The binder in this run covers a patch of a PadR family transcriptional regulator where helices, strands and loops come together. Tyrosines, a tryptophan and prolines lie there among charged side chains, offering both rings to lean against and polar groups to pair with.

The target sequence: MDIQNTQSQMRKGVLEFCILSVIRQGEVYPSDIVEQMKSANLQILEGTLYPLLTRLKNAGLLTYRWVESNSGPPRKYFLMTDKGIEFYGELERTWKELADAVHALTQPNHNENETPTLTK

The starting design, an 89-residue minibinder: DDDDDDDDDEEARSENSRAFFSLLKALIKRFYREVRRIRRSGSPDAKRRLRRLLRRFERQARRLARAYGLPLPFIYVDFVDYLLELIAQ

Modelled complex:
């Protein structure tokens, strides 16, 4: 079992939900997503981000439009469709359930000693 | 120390990727100016000119990617898709 692959798989679902959360706030250019993720210490490569955005667009959860820029090429801005907003709501509920489950299993009792010996 | 080699390799690779992306963005920008000129002209052969422009862009972008040993990133695919959408109109 490769630790790097295991770490990547752990992050994958969380990264997708965070990316959708950024887009939910309003239409964005992909580099803005990369910057917001980086500021939250959840770095994502453009090579990982763009295929995800394309897949979500093909599934009808996102759409895009070409926006003129001052002197450069048009920018593809992504935004959620109505279907995407509904889908995001389901993901929000699922994420809360998952986060609660992870807390329960990795910190057996929140209200007791939160700094066990494994923190040194 | 052997650890210094890893840091140097990562930094050089990161700079190489940044240079590639910067040049590719500049290439897209130059070709986009030509696209705007073709569209503004109202020429009856605009689609033919856009197809030729697309082929020139693809050749130059591929040459650039080969020179850097890097795959063509999504901004390349994105611009190609934009041109194909214009041609299909």

All structures here, and all verdicts on whether binding rises, falls or holds steady, come from computation rather than measurement. Each trial mutates the best design so far, called the parent, and is compared with it. Mutations are always in the binder.

What does D78L do? In the binder's third helix, D78 lies against the target's W66 and K76 and forms a salt bridge with that lysine.

Prediction: The variant ranks lower and is dropped. The calculation cannot place it on the target with confidence. Leucine is close to aspartate in size but uncharged, so losing the salt bridge is a plausible cause.

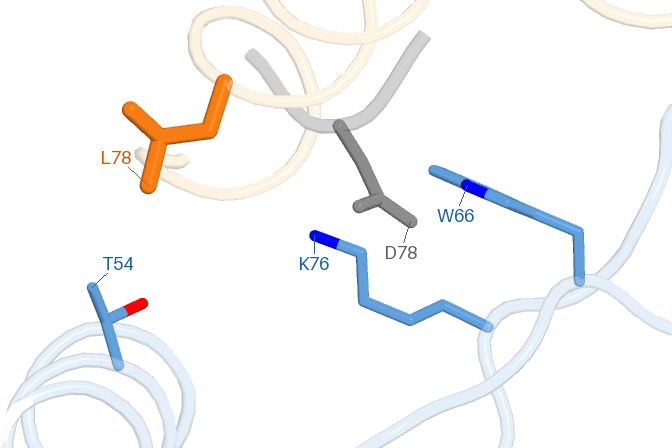
D78L overlaid on the parent's pose near target T54, W66 and K76, with the old side chain gray, the new one orange and target residues blue. In every panel, a dashed line is a polar contact in that particular model; the text goes by what most predictions agree on, which may be fewer bonds.

How does F74Y+D78Y compare? Both sites are in the third helix, where F74 rests on the target's Y50 and D78 pairs with its K76.

Prediction: The ranking is essentially level, so the parent stays. The binder shifts, bringing Y74 against target E46 and Y78 against target P30 and Y50. Binder V77 and D81 also reach Y50, and E85 settles against target Y64. These contacts may make up for the missing salt bridge.

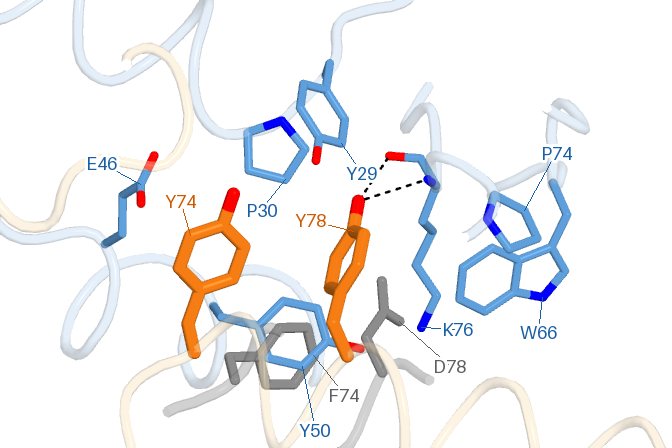
F74Y+D78Y among target Y29, P30, E46, Y50, W66, P74 and K76.

What about I28M+D78K? I28, in the first helix, leans on the target's loop residue P73, while D78 sits by its W66 and K76.

Prediction: The calculation disfavors the pair, which is set aside. No reliable binding arrangement emerges. A lysine facing target K76 would turn attraction into repulsion, though the methionine could share the blame.

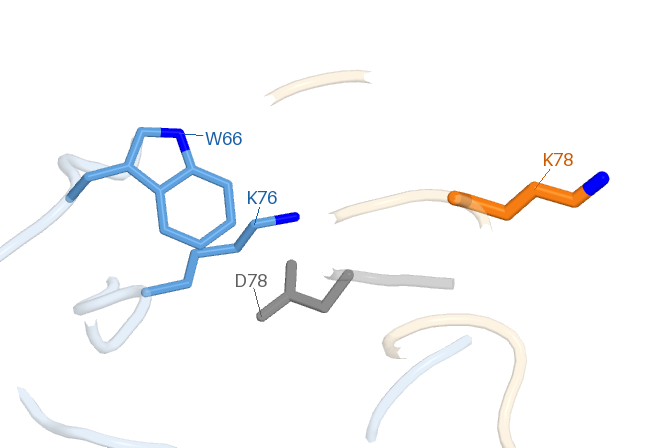
D78K overlaid on the parent's pose beside target W66 and K76.

Where does D8H+E85D land? D8, in the first helix, has no lasting contact with the target. E85, in the third, hydrogen-bonds to the target's strand residues Y64 and W66.

Prediction: This is a large predicted gain, and the variant becomes the parent. The binder shifts, D85 keeps the same hydrogen-bond partners, and H8 makes no lasting contact either. The shorter acid may seat the helix better, but the contacts do not explain the size of the gain, and neither mutation is tested alone.

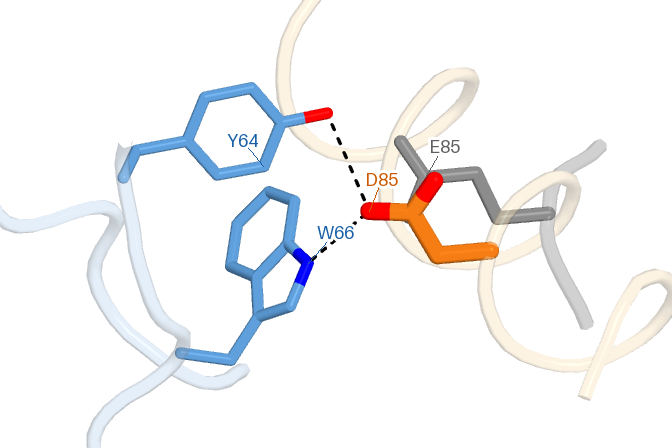
E85D next to target Y64 and W66.

What happens with Y82E? The ring of Y82, in the third helix, lies against the target's W66 and P74.

Prediction: It ranks far lower and is discarded, with no trustworthy model of the complex. Glutamate probably cannot replace the broad face that tyrosine presents to tryptophan and proline, and it brings a charge to a largely nonpolar spot.

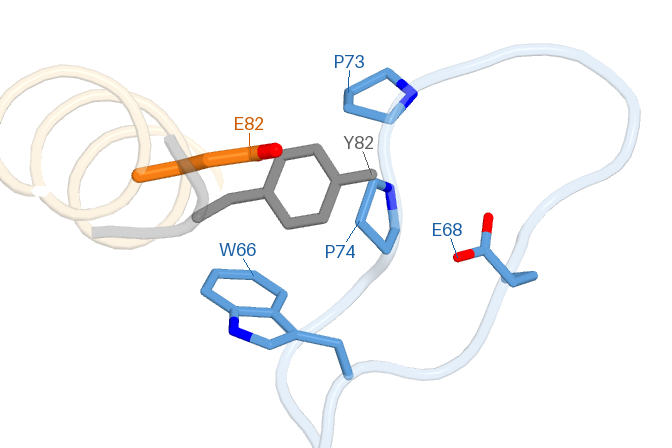
Y82E near target W66, E68, P73 and P74.

How does Y32W+D85Y fare? Y32, in the first helix, hydrogen-bonds to target E68 and covers the loop at G72, P73 and P74. D85 bonds to target Y64 and W66.

Prediction: A loss is predicted, and the parent stands. W32 still covers the loop and Y85 touches W66, but both sites lose their hydrogen bonds. As the binder shifts, D78 loses its salt bridge, while F74 reaches target P30 and L49 and V77 reaches Y50. The added nonpolar contact apparently does not repay the polar losses.

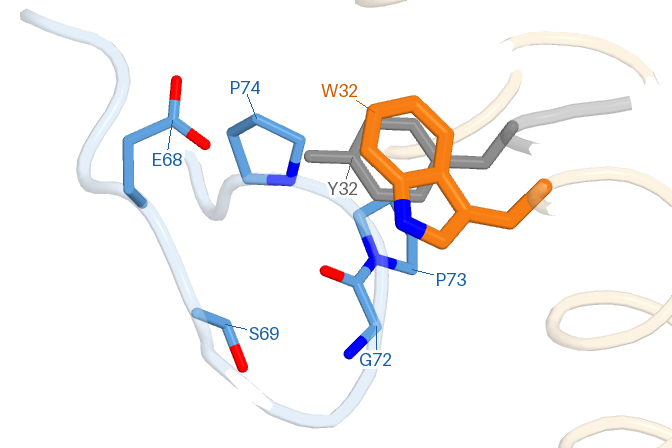
Y32W beside target E68, S69, G72, P73 and P74.

What comes of R39W+F79V? R39, in the first helix, only grazes target E68. F79, in the third, rests against target P73.

Prediction: The pair is strongly disfavored and goes no further. W39 finds no stable partner, while V79 still touches P73. The binder moves, bringing its K29 against target S71 and breaking the bond from Y32 to E68. The smaller valine may support the loop less well, but either mutation could be responsible.

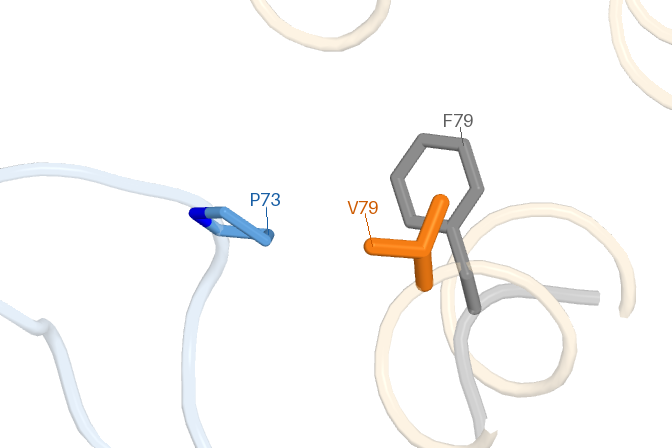
F79V at target P73.

What is the effect of D78E? In the current parent, D78 makes its salt bridge with target K76.

Prediction: The mutation is favored by the calculation and carried forward. E78 hydrogen-bonds to target Y29 and the backbone of K76, and lies along Y29, W66 and K76. With a shift of the binder, V77 meets target Y50 and D85 nestles against Y64, though Y32 loses its bond to E68. The extra methylene seems to provide both reach and contact surface while keeping the charge.

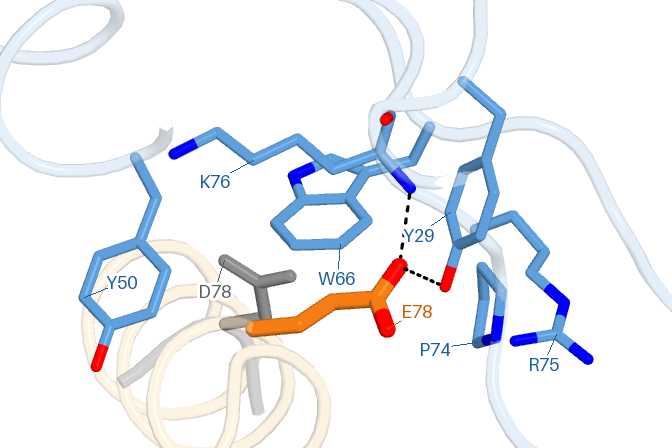
D78E among target Y29, Y50, W66, P74, R75 and K76.

What does K29R bring? The binder's K29, in the first helix, just brushes target S71.

Prediction: The ranking is about the same, and lysine stays. Arginine makes the same glancing contact, so this peripheral site appears indifferent to which long, positive side chain it carries.

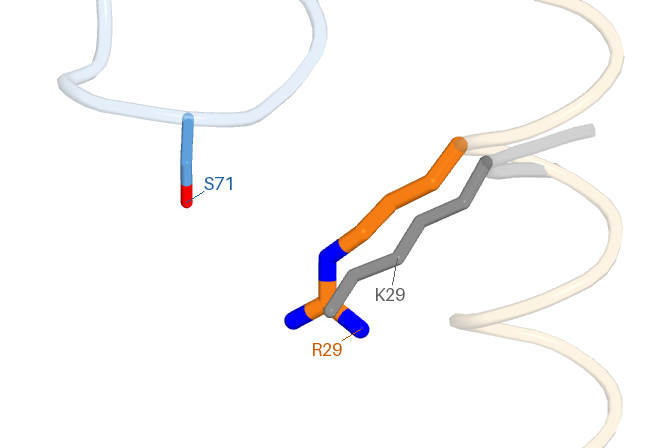
K29R near target S71.

How does I75K+V77M rank? In the third helix, I75 makes only faint contact with target Y29, and V77 sits against target Y50.

Prediction: It ranks higher and takes over as parent. Binder K75 hydrogen-bonds to Y29, despite coming near the like charge of target R75, and M77 keeps the contact with Y50. The new bond or a better fit of the flexible methionine could account for the gain, and the trial does not separate them.

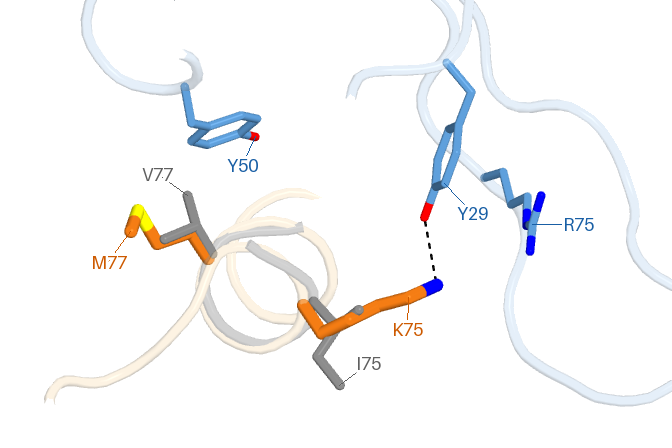
I75K+V77M with target Y29, Y50 and R75.

Where does I28T+D85E stand? I28 leans on target P73, while D85 bonds to target Y64 and W66 and lies against Y64.

Prediction: The outcome is a predicted loss, so neither mutation is kept. T28 hardly reaches P73. E85 retains the hydrogen bonds but rests on W66 instead of Y64, and binder F74 loses touch with target E46. Thinner cover of the proline, a longer acid, or both may loosen the fit.

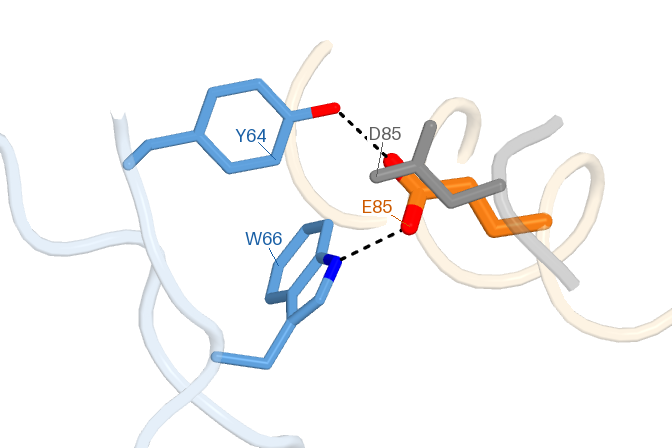
D85E beside target Y64 and W66.

What follows from E78S? E78 lies along target Y29, W66 and K76, bonding to Y29 and the K76 backbone.

Prediction: The variant falls far below the parent and is rejected. Serine only skims the surrounding residues, and binder K75 also loses its bond to Y29. A new backbone hydrogen bond from binder F74 to target E46 does not compensate. Serine is probably too short to fill this site.

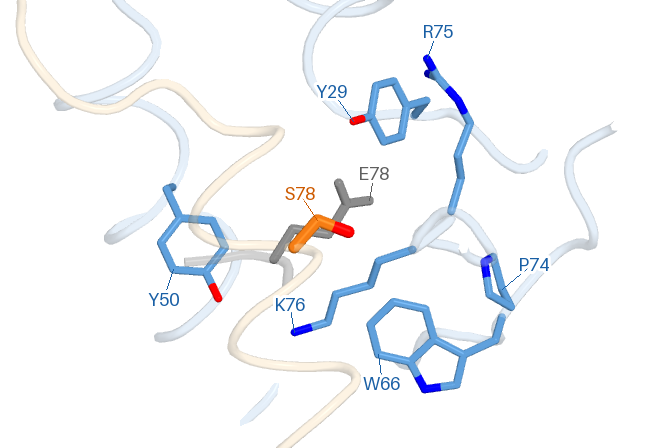
E78S amid target Y29, Y50, W66, P74, R75 and K76.

And K75W+Y82V? Binder K75 bonds to target Y29 near R75, and Y82 covers target W66 and P74.

Prediction: The calculation heavily disfavors the pair and cannot settle on a placement, so the parent remains. Tryptophan lacks lysine's flexible amine, and valine is much smaller than tyrosine. The result agrees with Y82E in suggesting that the ring matters, although W75 may contribute.

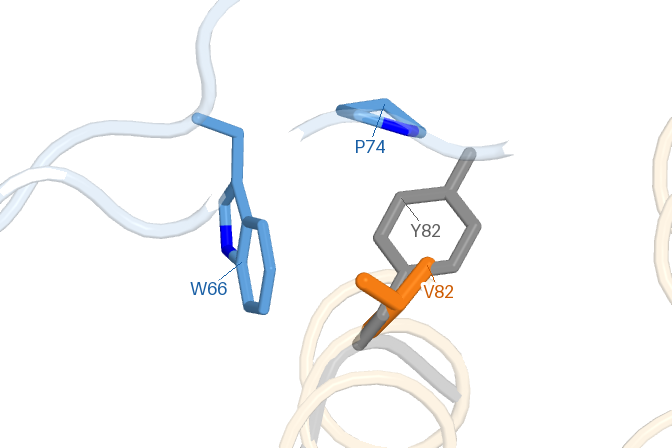
Y82V overlaid on the parent's pose by target W66 and P74.

How does F79W perform? The phenyl ring of F79 lies against target P73.

Prediction: It ranks lower, and phenylalanine is retained. W79 still meets P73, but binder F74 loses its contact with target E46. The larger ring adds no new partner and may disturb how the helix sits.

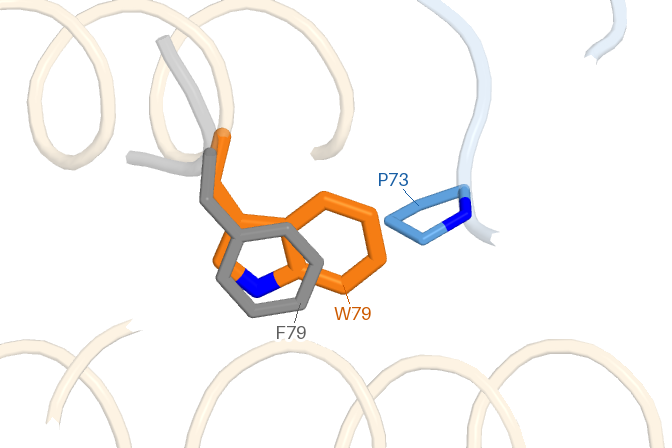
F79W next to target P73.

What does F74H+D85K do? Binder F74 sits among target Y29, P30, E46 and Y50, while D85 bonds to target Y64 and W66.

Prediction: A large loss is predicted, leaving the parent in place. H74 keeps its neighbors except E46, and K85 touches W66 without the hydrogen bonds. Target P74 loses contact with binder Y32, while P73 gains it with Y82. Lysine cannot accept hydrogen bonds as aspartate does, and histidine is smaller and more polar than phenylalanine, so both may cost something.

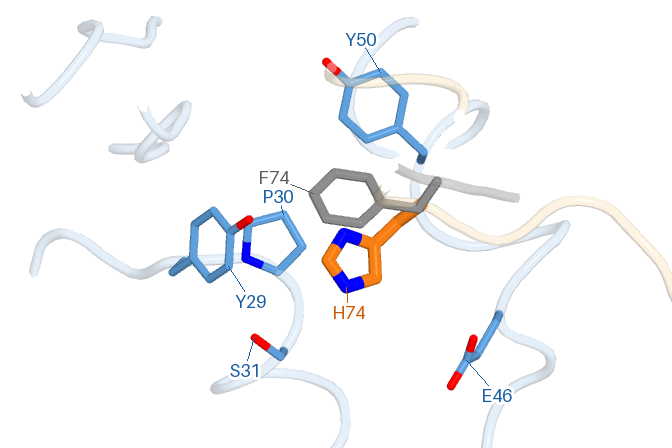
F74H among target Y29, P30, S31, E46 and Y50.

What is the verdict on K75R+F79K? Binder K75 bonds to target Y29 close to target R75, and F79 rests on target P73.

Prediction: The pair ranks much lower and is not adopted. Its position on the target is left uncertain. Lysine removes a ring from the proline and adds positive charge near an already basic patch, while arginine may fit poorly beside the target's own. Their separate effects are unknown.

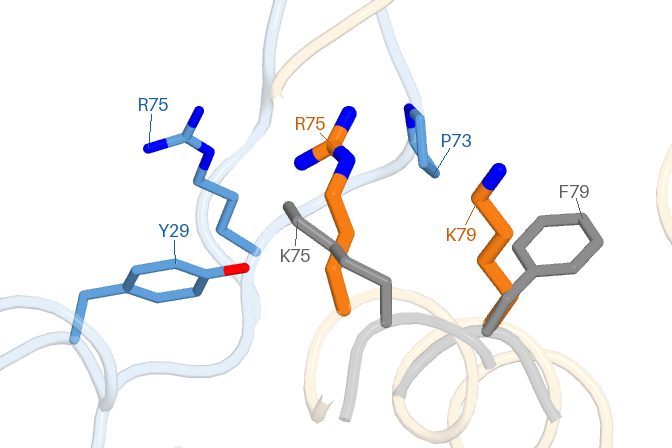
K75R+F79K near target Y29, P73 and R75.

The best design overall carries D8H+I75K+V77M+D78E+E85D. It ranks far above the start, and its interface is predicted with confidence.

Its sequence: DDDDDDDHDEEARSENSRAFFSLLKALIKRFYREVRRIRRSGSPDAKRRLRRLLRRFERQARRLARAYGLPLPFKYMEFVDYLLDLIAQ

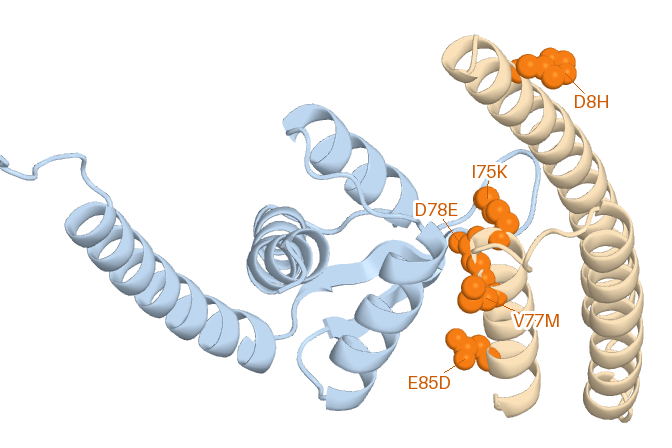
The final complex, with the target pale blue, the binder pale orange and side chains that differ from the start shown as orange spheres.

The predictions favor a binder whose third helix carries most of the interface, mixing rings with well-placed acids. The clearest preferences, backed by single mutations, are glutamate at 78 to reach target Y29 and K76, tyrosine at 82 over target W66 and P74, and phenylalanine rather than tryptophan at 79 against target P73.

Other choices rest on paired mutations and are less certain. They are aspartate at 85 to bond with target Y64 and W66, phenylalanine at 74 among target Y29, P30, E46 and Y50, lysine at 75 for Y29, and methionine at 77 for Y50. Binder I28 and Y32 cover the target's proline loop from the first helix. Binder D81, never mutated here, bonds to target Y50 and forms a salt bridge with K76.

The calculations argue against serine or leucine at 78, against giving up the ring at 82, and, more tentatively, against lysine at 78, 79 or 85. Extra bulk is no shortcut either, since every variant that introduces a tryptophan ranks below its parent.